Our target is a protein from the bacterial candidate phyla that contains the N-terminal domain of the ATP synthase F1 delta/epsilon subunit. The site we'll be looking at is built mostly from strands, with a few loops alongside, and it mixes hydrophobic side chains with charged and polar ones.

Here is the target: MQIRPLTLTIKSREGIIFSGAVKTVTSNNERGRFDVLSYHANFISLIKDYVEYVTQDGKKVNLPIRDAVMKINDNKVNVYMGI

And here is the starting design, a helical minibinder of 75 residues: DPEIEKEVKKQVPEELKILKKFPPLPRKDLKRLIRFLRRVAKDYEKNKLYTTKDSRQYLIEAKALAKALEIALNN

Co-folded model of the target and the binder:
């Protein structure tokens, strides 16, 4: 079974903070910590505290945030950061 | 900016298609999402944070998504 890579784009007032393929995405919402599965997710949520992602080369990044909207369309993850 | 609004109108149908894939959301969750996205868009317009291609596209997407969620809320 071929797993499609996740594409993560994080956008803020300052511009694009990150855009690229990632192995994993993890964040937090009112229900707690959650992971984005790499092959199918269709979901929108307010998220808080952090967005954590692992790049294709294995680098783990934890981005502190306040409030954002995460929208997931299949393998495409878009994060719209607040003010 | 009338060109932004023209692009927003074009993007709304695409956002609606994506929204149909989501699990149903309670009305309060839709309202919170709409409020967040509209606040972001208003900040961008007030401070003219849409001068690059990327920031312009972000503003269009935020407004279009807010509108699509509003349509879902009213259905």
């Amino acid at each position: 079974m071929q797993i499609r890579p996740l594409t993560l784009t994080i956008k803020s007032r300052e511009g694009i903070i990150f855009s690229g393929a990632v192995k994993t995405v993890t964040s937090n919402n009112e229900r707690g910590r959650f992971d984005v599965l790499s092959y199918h997710a269709n979901f929108i949520s307010l998220i808080k505290d952090y967005v954590e992602y692992v790049t294709q080369d294995g680098k783990k990044v934890n981005l502190p945030i306040r409030d954002a909207v995460m929208k997931i369309n299949d393998n495409k993850v878009n994060v719209y950061m607040g003010i | 900016d009338p060109e932004i609004e023209k692009e927003v109108k074009k993007q709304v149908p695409e956002e609606l298609k994506i929204l149909k894939k989501f699990p149903p959301l309670p009305r309060k969750d839709l309202k919170r999402l709409i409020r967040f996205l509209r606040r972001v868009a208003k900040d961008y317009e007030k401070n003219k944070l849409y001068t690059t291609k990327d920031s312009r596209q972000y503003l269009i997407e935020a407004k279009a998504l807010a509108k699509a969620l509003e349509i879902a809320l009213n259905n």

On the target, keep in mind the hydrophobic residues I44, L46, V69 and Y80, the positive charges of K11, R13 and K71, and a loop residue, N42. Every complex you'll hear about was modeled, and the binding outcomes are predictions from those models, with nothing measured. In each trial, a script made one or two replacements in the best binder so far, which I'll call the template.

## Trial 1: L65V

L65V is worth a look, because it didn't appreciably move predicted binding to the target. In the binder's third helix, leucine had rested against the target's I44 and K71, while the shorter valine only grazed those residues and Y80. Leucine's extra reach apparently counted for little here. The starting design remained the template.

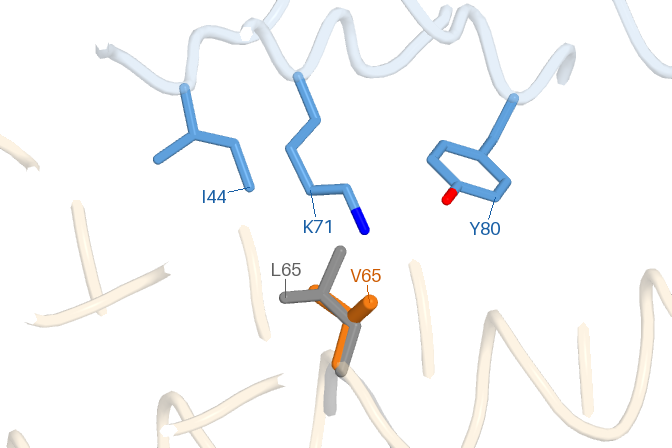
L65V near the target's I44, K71 and Y80, with the old side chain in gray, the new one in orange and target residues in blue. Each close-up shows one of several predicted models, with close polar atoms joined by dashes; the text follows the consensus of the predictions, so the two can differ.

## Trial 2: F22V

With F22V, the modeled association of binder and target seemed to improve. From a binder loop, phenylalanine had lain against the target's N42, F43, I44 and K71, and valine kept all but K71. Nearby, the binder's I18 gained a backbone hydrogen bond to the target's N42 and a contact with K71, although the binder's K21 lost its links to the target's N73 and D74. Perhaps a smaller side chain let this region settle more comfortably. F22V went into the template.

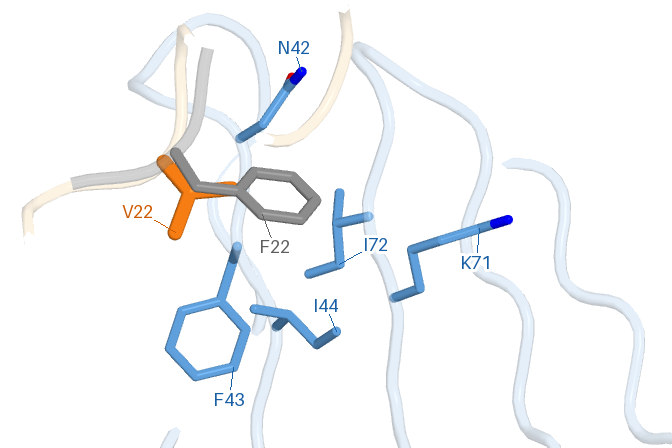
F22V beside the target's N42, F43, I44 and K71.

## Trial 3: L65N

The predicted affinity conferred by L65N trailed that of the template. Asparagine traded leucine's packing against the target's I44 and K71 for a hydrogen bond to K71. The binder's I18 also lost the contacts it had just gained, and its V22 came away from the target's I44. Since valine had been tolerated at position 65, the cost may have come from this wider loosening. Leucine stayed.

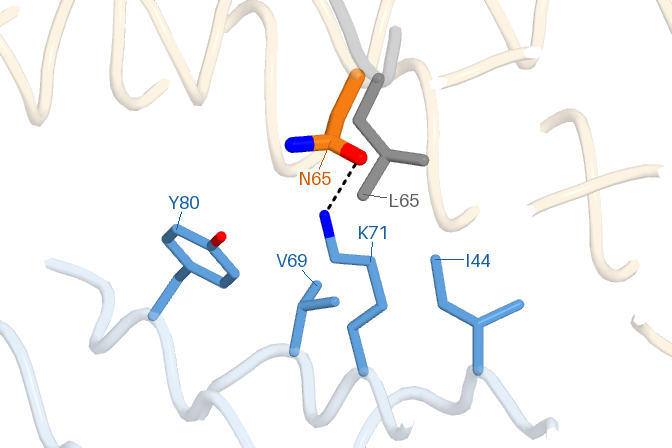
L65N among the target's I44, V69, K71 and Y80.

## Trial 4: L33A

With L33A in place, the target was predicted to be engaged far worse than by the template. From the binder's second helix, leucine had reached across the target's I44, S45, L46 and V69. Alanine's lone methyl group hardly reached even V69. The likely explanation is that a well-filled hydrophobic patch was left with a gap in it, and the replacement was dropped.

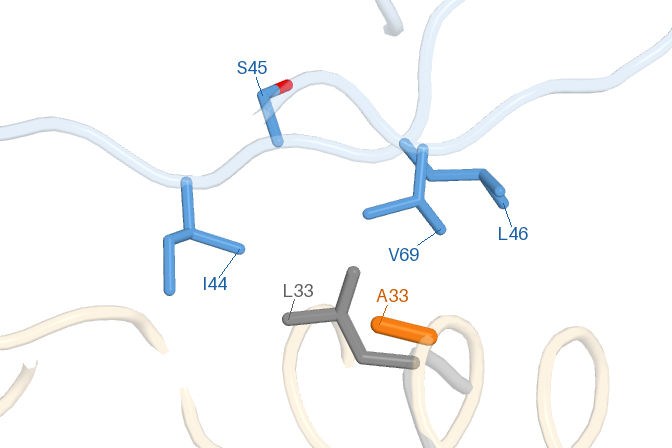
L33A facing the target's I44, S45, L46 and V69.

## Trial 5: P23I/F36S

Carrying P23I/F36S, the modeled complex appeared far less stable than the template's. The binder's loop proline had only brushed the target's N42, and isoleucine found no lasting partner. In the second helix, however, F36 had covered the target's L46, D67, A68, V69 and G82, whereas serine met only I83. The binder's V22 also lost packing, while its V40 gained some. I would suspect the missing aromatic ring, but removing a proline can alter a loop too, and the effects weren't separated. Neither replacement was kept.

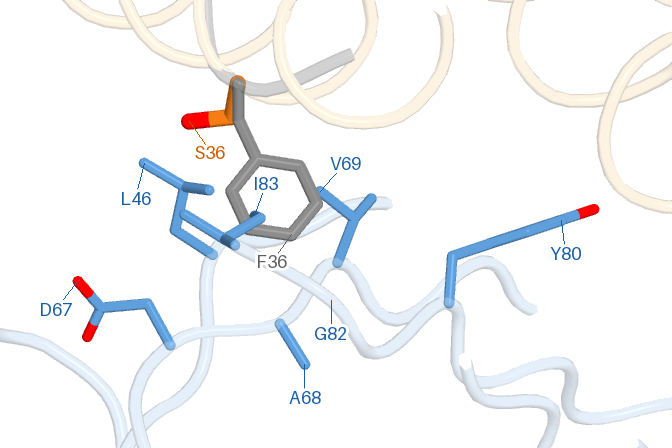
F36S with the target's L46, D67, A68, V69, G82 and I83.

## Trial 6: E7K/D54E

E7K/D54E deserves a look, because it impaired predicted binding. Position 7, in the binder's first helix, had no consistent contact with the target before or after its charge was reversed. At position 54, in the third helix, both acids leaned on the target's I16. The binder's I18 did lose touch with the target's K71, but the contacts don't tell us which replacement was responsible. The template was unchanged.

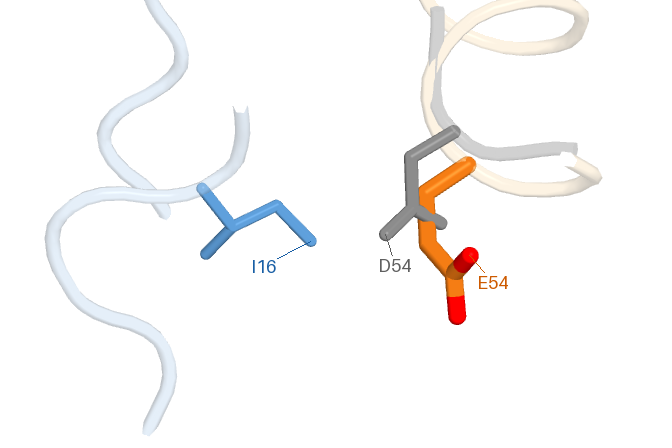
D54E next to the target's I16.

## Trial 7: Y44D

With Y44D, the computed association seemed to hold. Tyrosine, in the binder's second helix, had lain against the target's R13 and hydrogen-bonded to the backbone of S12 and R13. Aspartate gave up those bonds but formed a salt bridge with the same arginine, which the binder's Y58 now touched as well. The exchange may have been roughly even, and it wasn't carried forward.

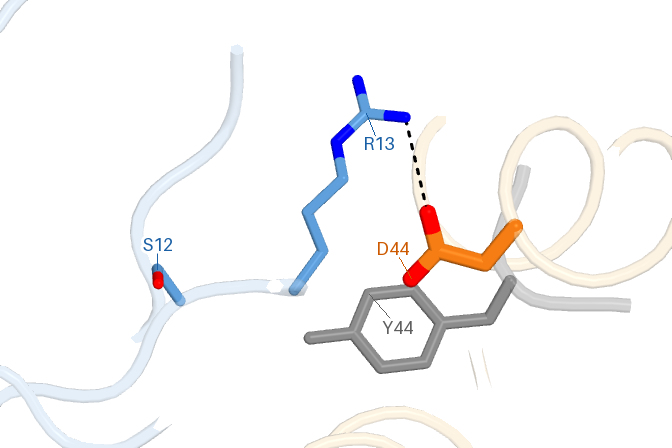
Y44D beside the target's S12 and R13.

## Trial 8: K21L

The affinity predicted for K21L fell short of the template's. Lysine and leucine, in the binder's first helix, both sat against the target's N42, so the contacts don't explain the loss. A hydrophobic side chain might be less at home beside that polar loop residue, but that is a guess. The template kept lysine.

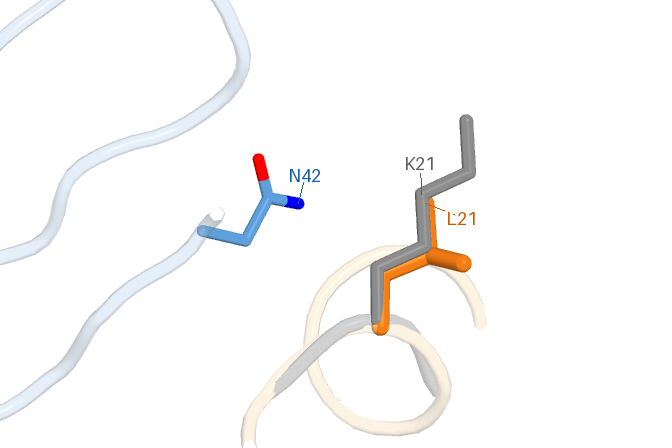
K21L alongside the target's N42.

## Trial 9: L37F/A72L

With L37F/A72L in place, the model had the target engaged better than by the template. In the binder's second helix, L37 had touched the target's V69, and phenylalanine extended that contact to Y80. The binder's F36 and L65 now met that tyrosine too. Position 72, in the binder's third helix, made no sustained target contact either way.

Fuller packing around the target's Y80 is an attractive explanation, though the new leucine could have helped through the binder's own fold. We can only credit the pair, and both joined the template.

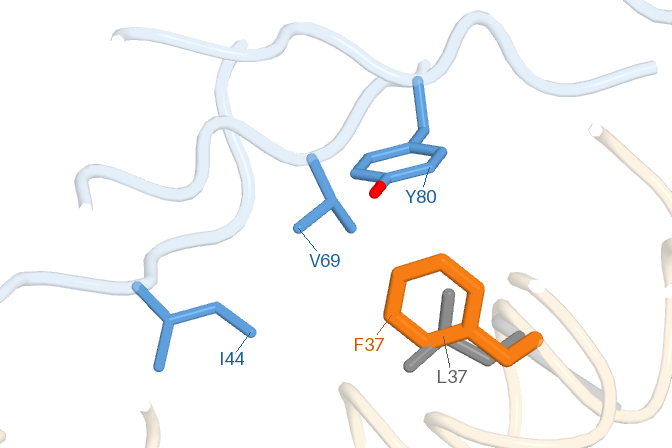
L37F facing the target's I44, V69 and Y80.

## Trial 10: E15I

Carrying E15I, the computed complex appeared less stable than the template's. Glutamate, in the binder's first helix, had formed a salt bridge with the target's K71, and uncharged isoleucine offered no lasting contact in return. The binder's L65 picked up that lysine, but I18 lost its hydrogen bond to the target's N42, and the binder's L19 left the target's I44. The charge pair may have helped to position the first helix, and glutamate was retained.

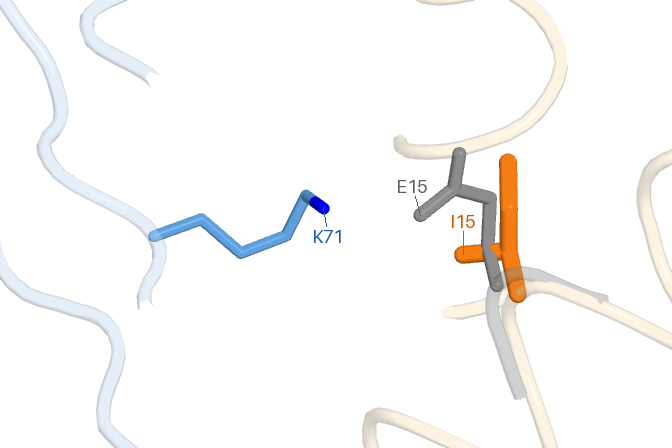
E15I near the target's K71.

## Trial 11: R32A

R32A merits a look, because it left predicted binding about where it was. Arginine, in the binder's second helix, had paired with the target's E30 and rested on L46. Alanine merely skimmed L46. Meanwhile, the binder's R39 formed a salt bridge with the target's D67. That may have compensated, or the original bridge may have been worth little. The template stood.

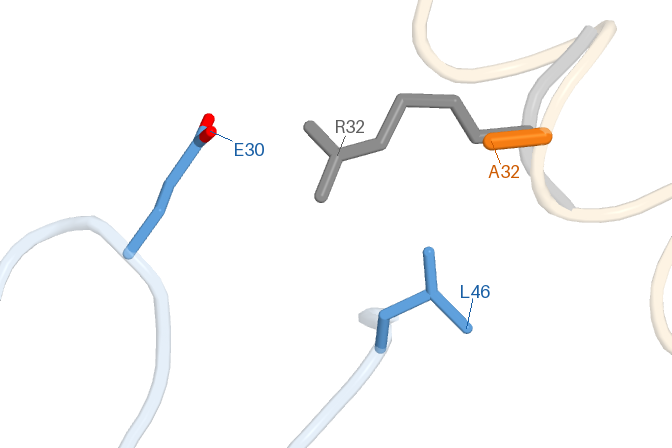
R32A with the target's E30 and L46.

## Trial 12: L65N

With L65N, now on the template containing L37F/A72L, the predicted association seemed to hold. Here leucine had been touching the target's Y80. Asparagine instead lay against the target's K71 and hydrogen-bonded to it, and the binder's L19 reached that lysine too. The neighboring losses of trial 3 didn't recur, which suggests that the cost of this replacement depended on its surroundings. It wasn't adopted.

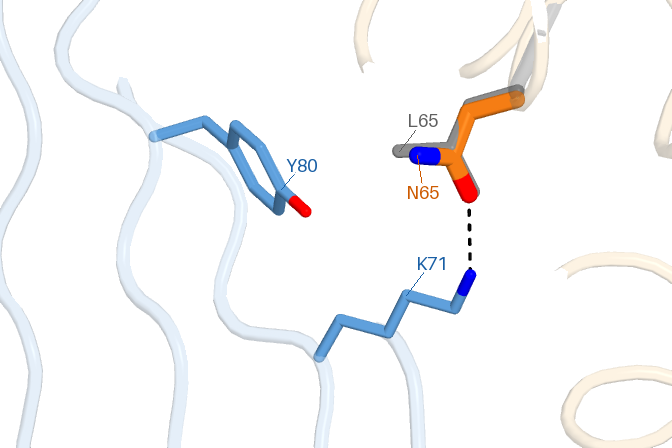
L65N beside the target's K71 and Y80.

## Trial 13: Y44M

The predicted affinity conferred by Y44M exceeded that of the template. By this point, tyrosine was resting on the target's R13 without its earlier hydrogen bonds, and methionine preserved that contact. Elsewhere, the binder's V40 and L65 gained contacts with the target's G82 and K71, respectively. A flexible, nonpolar chain may have allowed a closer overall fit, although the local contacts alone don't explain the gain. Y44M entered the template.

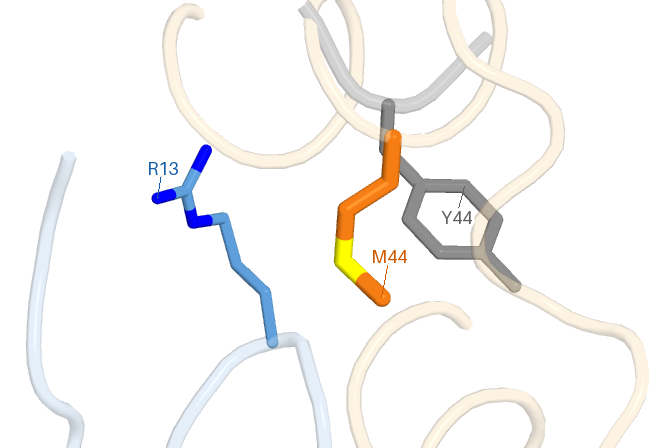
Y44M next to the target's R13.

## Trial 14: V22S

With V22S in place, the target was engaged about as well as by the template, according to the prediction. Serine stayed against the target's N42 and exchanged valine's packing with F43 and I44 for a hydrogen bond to the F43 backbone. The binder's L65 slipped off the target's K71. Together with trial 2, this suggests that compactness mattered more here than hydrophobicity. Valine stayed.

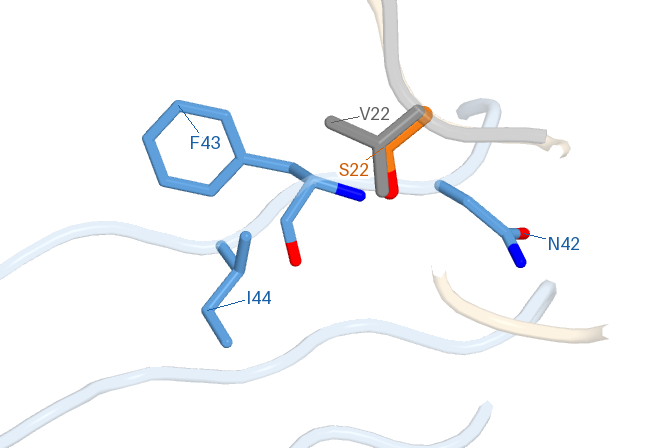
V22S alongside the target's N42, F43 and I44.

## Trial 15: D54H

Carrying D54H, the modeled complex appeared about as stable as the template's. Aspartate had touched just the target's I16. Histidine also reached the target's K11, E14 and G15, and hydrogen-bonded to the backbone of S12 and G15, while the binder's L65 lost the target's K71. Burying polar groups means stripping away their water, which may be why a broader footprint brought no clear benefit. The replacement was set aside.

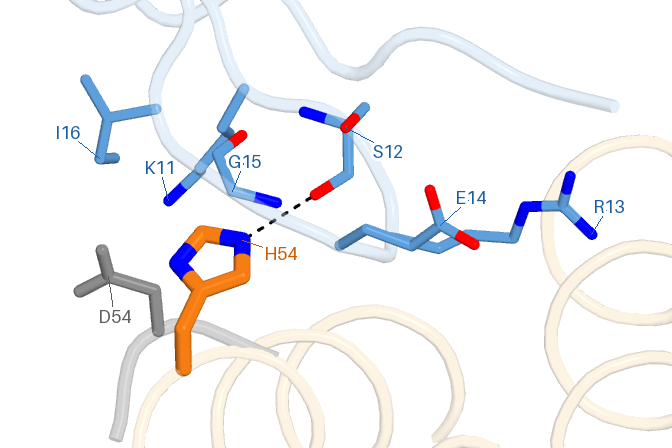
D54H among the target's K11, S12, E14, G15 and I16.

## Trial 16: L65I

L65I is worth a look, because it made no real difference to predicted binding. Isoleucine, equal in size to leucine but differently branched, sat against the same target residues, K71 and Y80. That fitted the picture of a fairly tolerant position, and the template kept leucine.

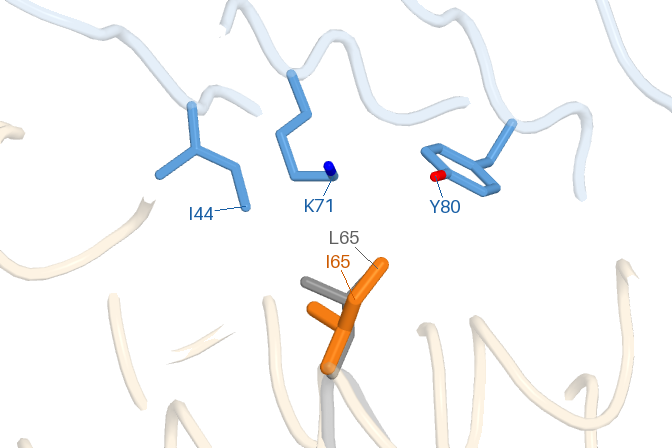
L65I near the target's I44, K71 and Y80.

## What the predictions favor

The best design overall carried F22V/L37F/Y44M/A72L. It was predicted to bind far better than the start, and its interface was modeled with confidence.

Here is its sequence: DPEIEKEVKKQVPEELKILKKVPPLPRKDLKRLIRFFRRVAKDMEKNKLYTTKDSRQYLIEAKALAKALEILLNN

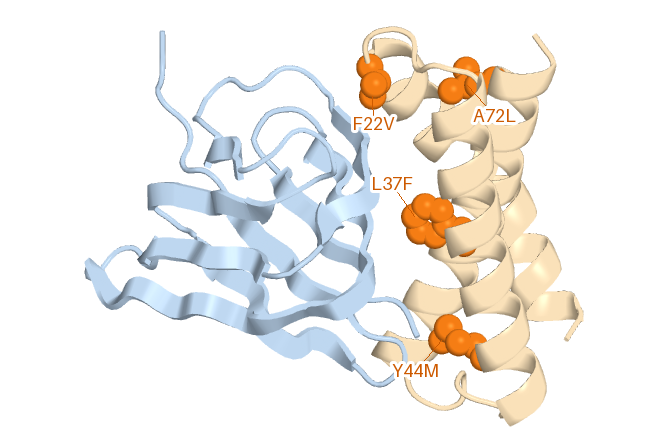
The whole final complex, with the target in pale blue, the binder in pale orange and the side chains that differ from the start as orange spheres.

So what does this target want? Above all, the predictions favor large hydrophobic side chains on the binder's second helix, covering the target's I44, L46, V69 and Y80. The clearest case was leucine at binder position 33. Phenylalanines at 36 and 37 also looked valuable, though each was tested only alongside another replacement.

Around that core, the predictions favor a glutamate at binder position 15 to pair with the target's K71, a compact residue at 22, lysine over leucine at 21, and methionine at 44 against the target's R13. Binder positions 32, 54 and 65 allowed more freedom, although asparagine at 65 was tolerated in only one of two settings, and glutamate at 54 was part of a losing pair.

The things to avoid, in these models, are shrinking the hydrophobic core, putting a bulky ring at binder position 22 and removing the acid at 15. And don't assume that extra contacts or hydrogen bonds will, by themselves, raise predicted affinity.